# Antibody Fv designs against a bacterial peptidoglycan binding-like domain-containing protein

Target sequence: MTHFDDFAQCDYFSENSAQTLRAIGWLSNAKAFPTGPIDSKTFSKLKELLNAPWQPVVFAGVHNCDLCQFDPPCGHVNLFVPNGSIIFVCPELIVHYIAAHHYRPPHDFLSAVKDCPNTRTMQYKKRLLESGGRTLLPKAG

Starting design, numbered sequentially along each chain: VH: EVQLVESGGGLVQPGGSLRLSCAASGYTISTYAVHWVRQAPGKGLEWVGYNNASDGTTNYNEKFKGRFTISSDKSKNTAYLQMNSLRAEDTAVYYCSRRLYFGGLAYWGQGTLVTVSS VL: DIQMTQSPSSLSASVGDRVTITCRASQAIENNLAWYQQKPGKAPKLLIYSASYLDTGVPSRFSGSGSGTDFTLTISSLQPEDFATYYCQESFKMPMTFGQGTKVEIK

Computed backbone of the complex, before any changes:
Amino acid sequence: MTHFDDFAQCDYFSENSAQTLRAIGWLSNAKAFPTGPIDSKTFSKLKELLNAPWQPVVFAGVHNCDLCQFDPPCGHVNLFVPNGSIIFVCPELIVHYIAAHHYRPPHDFLSAVKDCPNTRTMQYKKRLLESGGRTLLPKAG
Amino acid sequence: EVQLVESGGGLVQPGGSLRLSCAASGYTISTYAVHWVRQAPGKGLEWVGYNNASDGTTNYNEKFKGRFTISSDKSKNTAYLQMNSLRAEDTAVYYCSRRLYFGGLAYWGQGTLVTVSS
Amino acid sequence: DIQMTQSPSSLSASVGDRVTITCRASQAIENNLAWYQQKPGKAPKLLIYSASYLDTGVPSRFSGSGSGTDFTLTISSLQPEDFATYYCQESFKMPMTFGQGTKVEIK
């Protein structure tokens, strides 16, 4: 199970992007995590962004929830949320962790989610570049 | 659109066997476990077990282990509940179900009635 | 096994009433609780998952609260179509268990 502390530099995708990426919600049953409620509008926005997330590279990787005692859900995709000088990256499982395991993501991540443009827009791509995301985009693009 | 349709219910004598089918459409059954839940007439809901078609993981309510077998056939997008050594107390409507990604059993078939009687 | 105890077993209420149904788990289950509505002759319908999240299309008069061992389903203003039996269900440990049900009858 791949785990990162919240805000850790994330080298899961490549070493070149690790300085720009900050992991959010890469939980493990071996590590404690913050719990608490989150705003319902923010949760709905997070689900909306995860409905059709933008992916820099197609990976076949699958993540299972190891917090579940049976019938764990899987995640296949990741969400990149620009936040000025860095980009938060969370697994699809983050919405499951919030709803089923009471995970409370950091405030800065939740704020960035509220402000995140639809992932299929040029505004989103612009925000990624403004946040240092050049290494996530195709070179010609 | 996700749909689940049970079939194979009917009248069976005590000690008999019956196989129920749960045909899935609108999704591939290897992506979510198929759960079986039953309800005796006038009674509450009782979880029977589930099968995960992707890795073959099967888990049973201990009450049914040994008599009931849950399985699937990915090529037919169908889950099965094989019931052996049936007793009158197994008389129930049997549902198949699948959960949301977030939790909760959101998709249910219409149910199929199994009556165990002489 | 986790025992799920619902209260009350049945109730009668008028259209417009606020209805509250409780569910107690025999051990802590975090937020791993769902609520279902079932009408006669029909399959159960998911109302609420993870204690407090409404399923798509469920009217906003339904709400869920609680965590740990004590959970509540509230119908803020009962409607004629809400006549049904309601079940809670934990998905924290195997086997998954349901409460015994609460029958809501409209006067």
């Amino acid at each position: 199970m791949t785990h990162f502390d919240d805000f850790a530099q994330c080298d899961y995708f490549s070493e070149n992007s690790a300085q720009t990426l900050r992991a959010i919600g890469w939980l493990s049953n071996a590590k404690a995590f913050p719990t608490g409620p989150i705003d319902s509008k923010t949760f709905s926005k997070l689900k909306e962004l995860l409905n059709a997330p933008w992916q820099p590279v197609v990976f076949a990787g699958v993540h299972n929830c190891d917090l579940c005692q049976f019938d764990p859900p899987c995640g296949h995709v990741n969400l990149f949320v620009p936040n000025g000088s860095i980009i938060f990256v969370c697994p699809e499982l983050i919405v499951h962790y919030i709803a089923a395991h009471h995970y409370r993501p950091p405030h800065d991540f939740l704020s960035a989610v509220k402000d995140c443009p639809n992932t299929r827009t040029m505004q989103y791509k612009k925000r990624l570049l403004e946040s240092g995301g050049r290494t996530l985009l195709p070179k010609a693009g | 659109e996700v749909q689940l349709v049970e079939s194979g219910g009917g009248l069976v004598q005590p000690g008999g066997s019956l196989r129920l089918s749960c045909a899935a459409s609108g999704y591939t059954i290897s992506t979510y476990a198929v759960h079986w839940v039953r309800q005796a007439p006038g009674k509450g809901l009782e979880w029977v077990g589930y099968n995960n078609a992707s890795d073959g993981t099967t888990n049973y309510n201990e009450k049914f282990k040994g008599r009931f077998t849950i399985s699937s056939d990915k090529s037919k997008n169908t889950a099965y509940l094989q019931m052996n050594s049936l007793r009158a107390e197994d008389t129930a409507v049997y549902y198949c179900s699948r959960r949301l990604y977030f939790g909760g059993l959101a998709y249910w078939g219409q149910g199929t009635l199994v009556t165990v009687s002489s | 096994d986790i025992q799920m105890t619902q209260s009350p077993s049945s109730l009668s209420a008028s259209v417009g009433d606020r209805v509250t149904i409780t569910c107690r788990a025999s051990q802590a289950i975090e937020n791993n609780l769902a609520w279902y509505q079932q009408k006669p002759g029909k399959a159960p319908k998911l109302l609420i998952y993870s204690a407090s999240y409404l399923d798509t299309g469920v009217p906003s008069r339904f709400s869920g609260s609680g965590s740990g061992t004590d959970f509540t389903l509230t119908i803020s203003s009962l409607q004629p179509e809400d006549f049904a039996t309601y079940y809670c269900q934990e998905s924290f440990k195997m086997p998954m268990t349901f409460g015994q049900g609460t029958k809501v009858e409209i006067k």

All structures and binding effects described here were computed, not measured.

## Round 1: VH Y50->V + VL N32->S + VL Y53->F + VL M96->I

VH Y50 and VL M96 lay against target F70, with Y50 also hydrogen-bonding to the target's D71 backbone. VL Y53 contacted target F43 and A99, and VL N32 grazed A100. Predicted binding was much weaker, and the variant could not be placed reliably. Replacing both neighbours of F70 may have contributed.

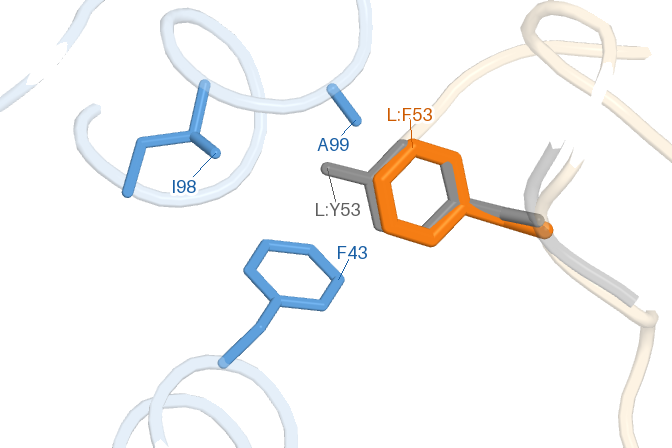
VL Y53->F beside target F43, I98 and A99, with the old side chain gray, the new one orange and target residues blue. Only one of the repeated predictions is pictured each time, with dashes for its possible hydrogen bonds; some don't hold up in repeat predictions, and the text doesn't count them.

## Round 2: VH A33->Y + VH Y50->P + VH R99->K + VL M96->V

In the starting design, VH R99 held target D71 through a salt bridge and a backbone hydrogen bond, and contacted P73. VH A33 brushed D71, while VH Y50 and VL M96 flanked F70. These changes weakened predicted binding and left the pose uncertain. Lysine keeps the charge but lacks arginine's forked hydrogen-bonding group, one possible cause among several.

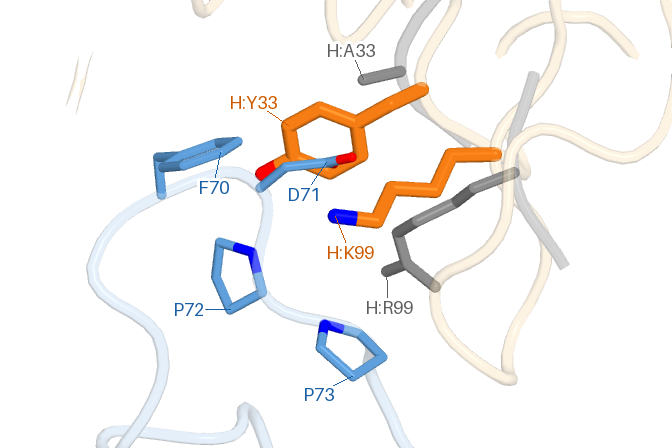
VH R99->K and VH A33->Y near target F70, D71, P72 and P73.

## Round 3: VH A33->S + VH N52->R

VH A33 made only slight contact with target D71, and VH N52 in CDR-H2 had no consistent partner. Predicted binding was stronger, and this became the working design. S33 hydrogen-bonded to D71, while R52 formed a salt bridge with it and bonded to the target's P72 backbone. Surrounding the carboxylate with donors probably outweighed the loss of VH Y50's backbone bond, although neither change was tested alone.

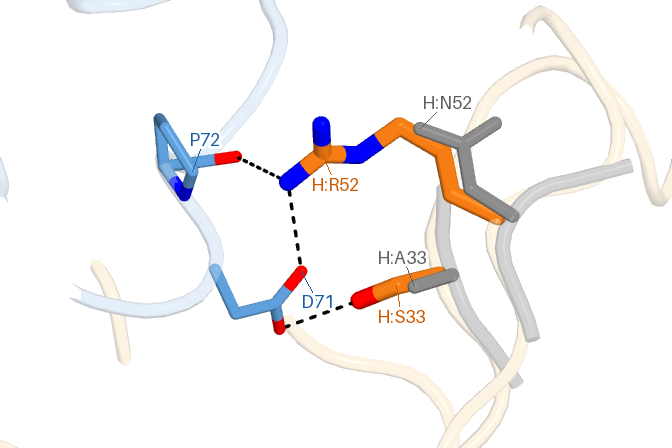
VH N52->R and VH A33->S beside target D71 and P72.

## Round 4: VH R52->H + VH R99->F + VL S50->R + VL S91->D

Both VH arginines paired with target D71; VL S50 met target A99, and VL S91 met F70. The variant had far weaker predicted binding and no dependable pose. Removing both positive partners of D71 while adding an acid nearby was the likely problem.

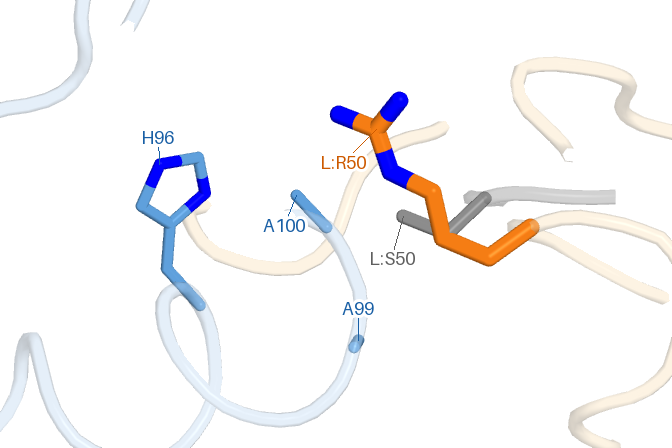
VL S50->R near target H96, A99 and A100.

## Round 5: VH R99->I + VL Y53->V

VH R99 anchored target D71 from CDR-H3, and VL Y53 covered target F43 and A99 from CDR-L2. Predicted binding became much weaker, with the docking unresolved. Isoleucine cannot form a salt bridge and valine is much shorter than tyrosine, so both sites may have suffered.

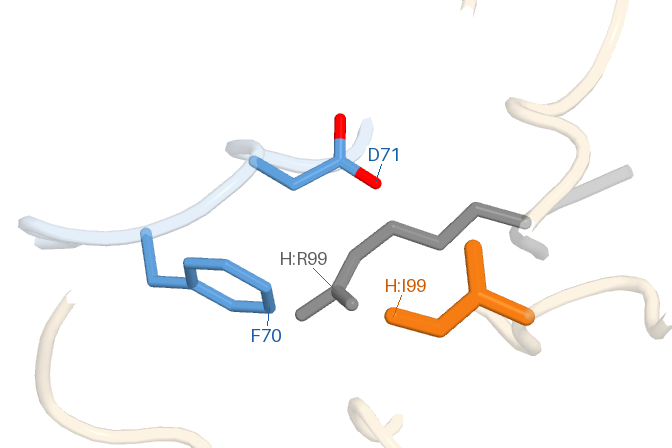
VH R99->I beside target F70 and D71.

## Round 6: VH R99->V + VH F102->Y

VH R99 was paired with target D71, and VH F102 rested on target V95. The result was weaker predicted binding. Y102 reached target K47 and H96 as well as V95, but V99 only skimmed D71. The broader aromatic contact apparently did not repay the lost salt bridge.

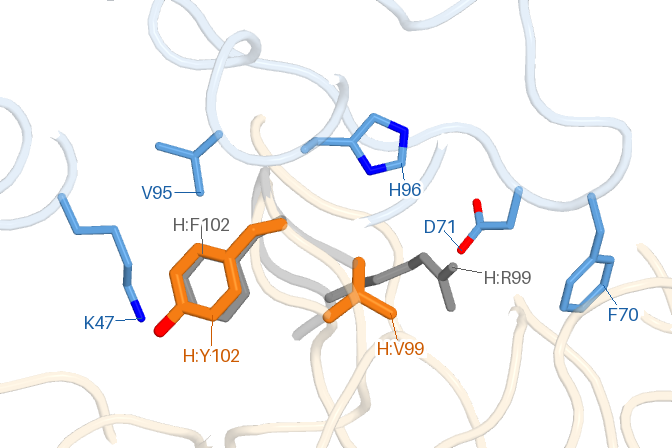
VH F102->Y and VH R99->V with target K47, F70, D71, V95 and H96.

## Round 7: VH L100->G + VL S91->R

VH L100 had no lasting target contact, whereas VL S91 adjoined target F70. Predicted binding was essentially unchanged, and the working design was kept. R91 added a salt bridge to target D71, but VH H35 and VH W47 lost their packing against F70. Gains and losses may have cancelled.

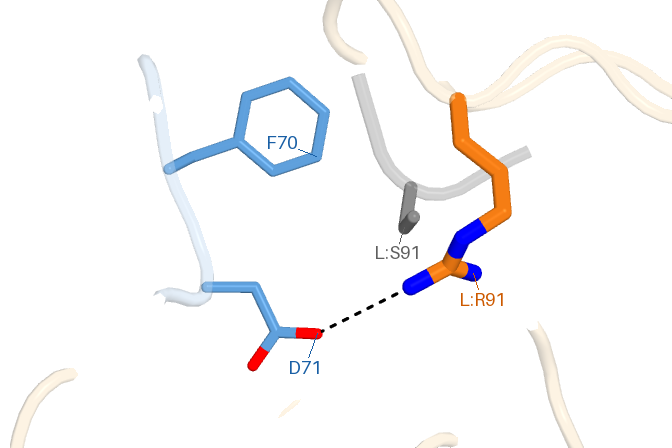
VL S91->R beside target F70 and D71.

## Round 8: VH T31->S + VH R52->S + VH Y101->N + VL Y49->M

VH T31 contacted target H76, VH R52 bound D71 and P72, and VH Y101 lay against E92 and V95. The framework residue VL Y49 hydrogen-bonded to target K47 and covered A99. Much weaker predicted binding followed, without a settled pose. Losing a salt bridge and both rings plausibly undermined separate parts of the interface.

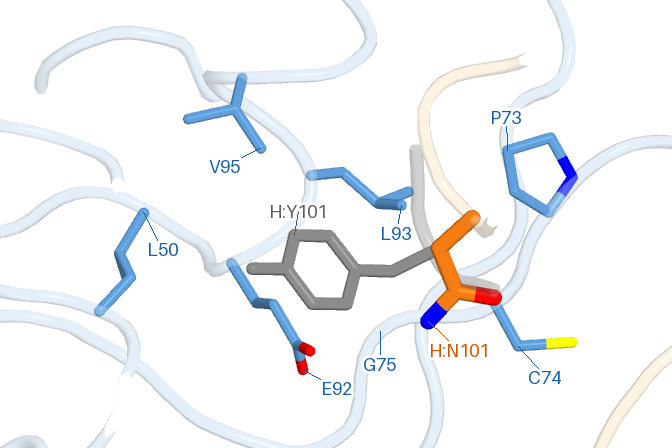
VH Y101->N among target P73, C74, E92, L93 and V95.

## Round 9: VH Y32->H + VH R52->K + VL Y53->M + VL M94->W

VH Y32 grazed target C74 and E92, and VH R52 bridged D71 and P72. VL Y53 contacted target F43 and A99, and VL M94 contacted F70. Binding was predicted to be far weaker, and no reliable complex emerged. Lysine may not reproduce arginine's reach, or tryptophan may have crowded F70.

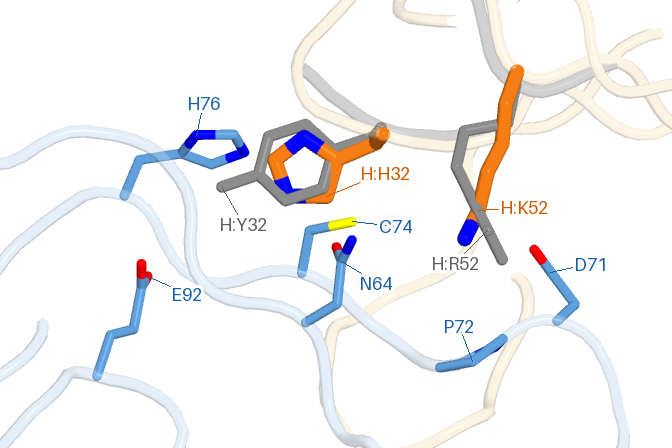
VH R52->K and VH Y32->H near target D71, P72, C74 and E92.

## Round 10: VH H35->N + VH G103->V + VL S50->L + VL M96->W

VH H35 hydrogen-bonded to target D71 and, like VL M96, contacted F70. VL S50 sat against target A99, while VH G103 had no regular partner. Predicted binding was again much weaker, with the placement uncertain. Most of these changes added bulk, suggesting crowding.

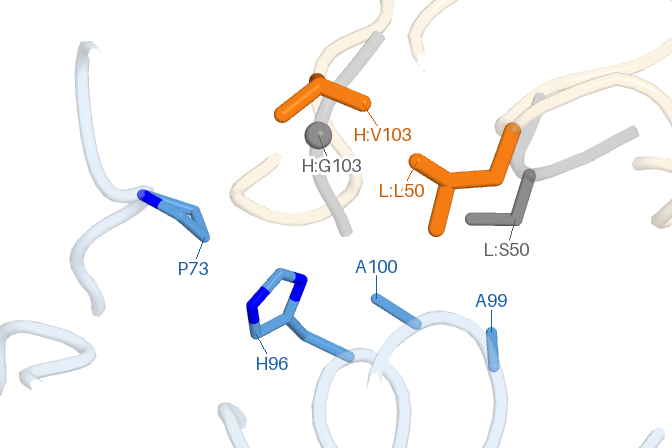
VL S50->L and VH G103->V near target P73, H96, A99 and A100.

## Round 11: VH R99->F + VH Y101->D + VL Y53->F + VL F92->L

VH R99 bound target D71, and VH Y101 met E92 and V95. VL Y53 covered target F43 and A99, and VL F92 brushed Q69 and F70. The combination gave weaker predicted binding. Both VL replacements preserved their contacts. VH F99 lay against F70 and D71 without a salt bridge, and VH D101 brought a negative charge close to E92, so electrostatics probably explained the decline.

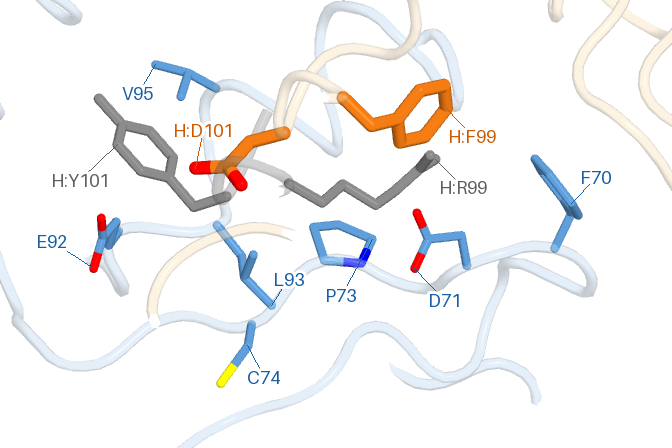
VH Y101->D and VH R99->F with target F70, D71, P73, E92 and V95.

## Round 12: VH Y32->F + VL N31->K + VL Y49->T + VL K93->N

VL N31 hydrogen-bonded to the target's A99 backbone, and VL Y49 engaged K47 and A99. VH Y32 skimmed target C74 and E92, as VL K93 did Q69 and F70. Predicted binding came out weaker. K31 contacted target H102 instead, T49 and F32 had no stable partners, and VH R99 lost its backbone bond to D71. New hydrogen bonds elsewhere apparently failed to compensate.

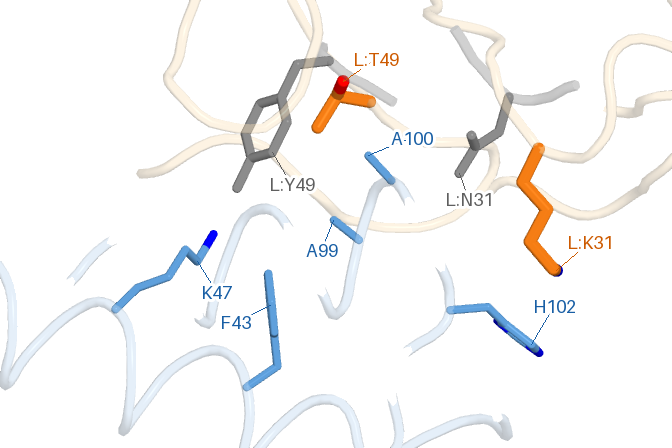
VL N31->K and VL Y49->T near target K47, A99, A100 and H102.

## Round 13: VH R99->I + VH G103->F + VL Y53->L + VL K93->A

VH R99 held target D71, and VL Y53 lay across F43 and A99. VL K93 was marginal to the interface, and VH G103 made no steady contact. This variant showed far weaker predicted binding and could not be docked with confidence. As in round 5, losing the arginine and the ring together was a plausible cause.

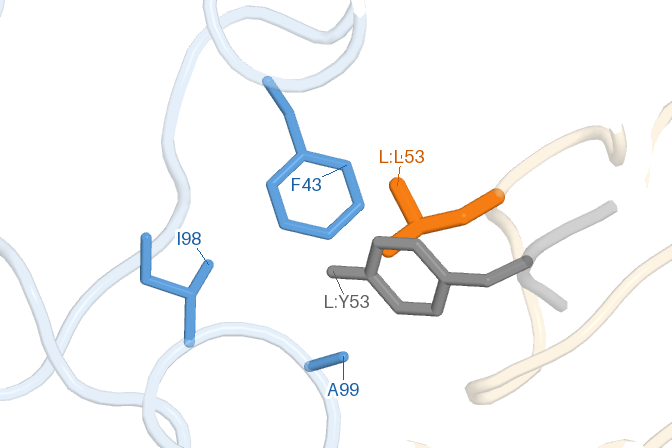
VL Y53->L beside target F43, I98 and A99.

## Round 14: VL N32->F + VL M96->A

VL N32 in CDR-L1 had no consistent partner, and VL M96 in CDR-L3 contacted target F70. Predicted binding strengthened, and both changes entered the working design. F32 settled against target C68, A100 and H101, while A96 still touched F70. The ring probably covered previously unused surface, though its effect was not separated from that of the alanine.

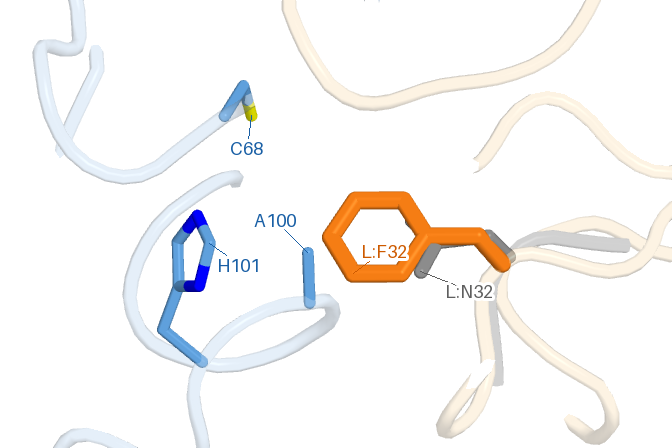
VL N32->F with target C68, A100 and H101.

## Round 15: VH S33->P + VH Y101->A

VH S33 hydrogen-bonded to target D71, and VH Y101 lay against E92, L93 and V95. Predicted binding was far weaker, leaving no trustworthy pose. Proline cannot donate that bond and alanine cannot cover that helical surface, so either loss could have mattered.

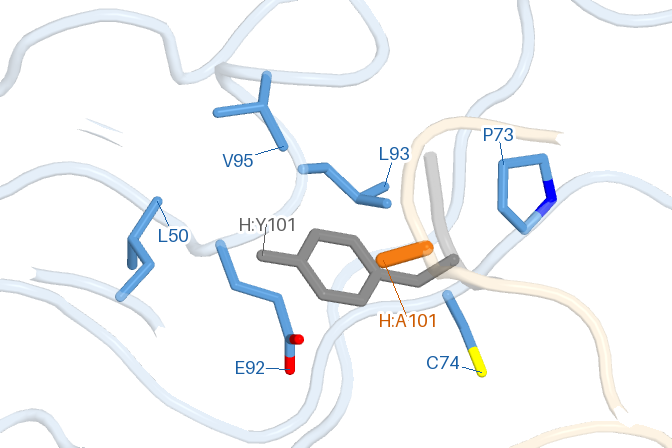
VH Y101->A among target P73, C74, E92, L93 and V95.

## Round 16: VH T31->R + VH D55->L + VL F92->Y + VL M94->G

VH T31 contacted target H76 and bonded to it through its own backbone; VH D55 had no steady partner. VL F92 grazed target Q69 and F70, and VL M94 lay against F70. With stronger predicted binding, this became the working design. Y92 hydrogen-bonded to Q69, R31 stayed against H76, L55 brushed target N64 and C74, and G94 kept only slight contact with F70. The new hydroxyl and a more positive charge near the acidic D71 may both have helped.

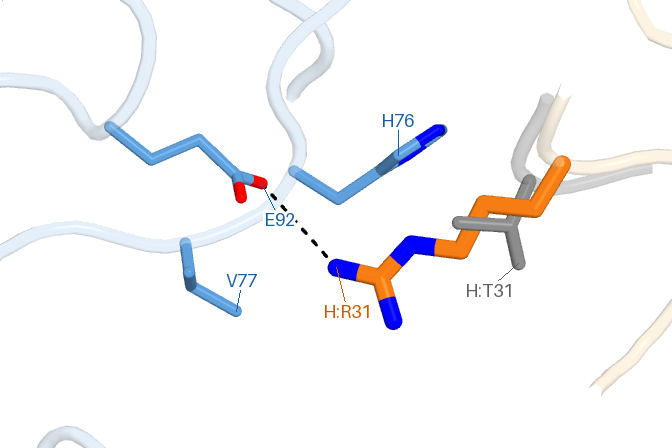
VH T31->R near target H76, V77 and E92.

## The final design and the target's preferences

The best design combined rounds 3, 14 and 16, and its predicted binding was much stronger than that of the start.

Final design: VH: EVQLVESGGGLVQPGGSLRLSCAASGYTISRYSVHWVRQAPGKGLEWVGYNRASLGTTNYNEKFKGRFTISSDKSKNTAYLQMNSLRAEDTAVYYCSRRLYFGGLAYWGQGTLVTVSS VL: DIQMTQSPSSLSASVGDRVTITCRASQAIENFLAWYQQKPGKAPKLLIYSASYLDTGVPSRFSGSGSGTDFTLTISSLQPEDFATYYCQESYKGPATFGQGTKVEIK

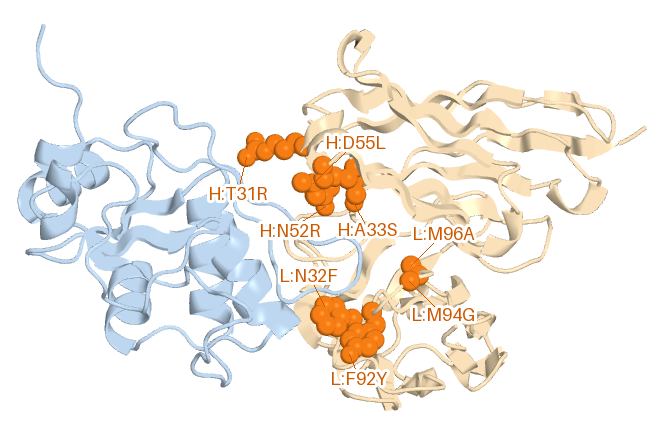
The whole final complex, with the target pale blue, the binder pale orange and side chains differing from the start as orange spheres.

The predictions favored arginines at VH 52 and 99 and hydrogen-bonding partners at VH 33 and 35, all converging on target D71. Neighbouring F70 was enclosed by VH H35, W47 and Y50, with small residues tolerated at VL 94 and 96. Tyrosine at VL 92 supplied a bond to target Q69.

On the target's helices, the favored designs used aromatic rings: VH Y101 and F102 around V95, VL Y49 and Y53 around A99, and VL F32 against A100 and H101.

The predictions argued against replacing either anchoring arginine, even with lysine, placing an acid near target E92, or trading these rings for non-aromatic side chains. Because every round combined changes, these preferences remain inferences about individual positions.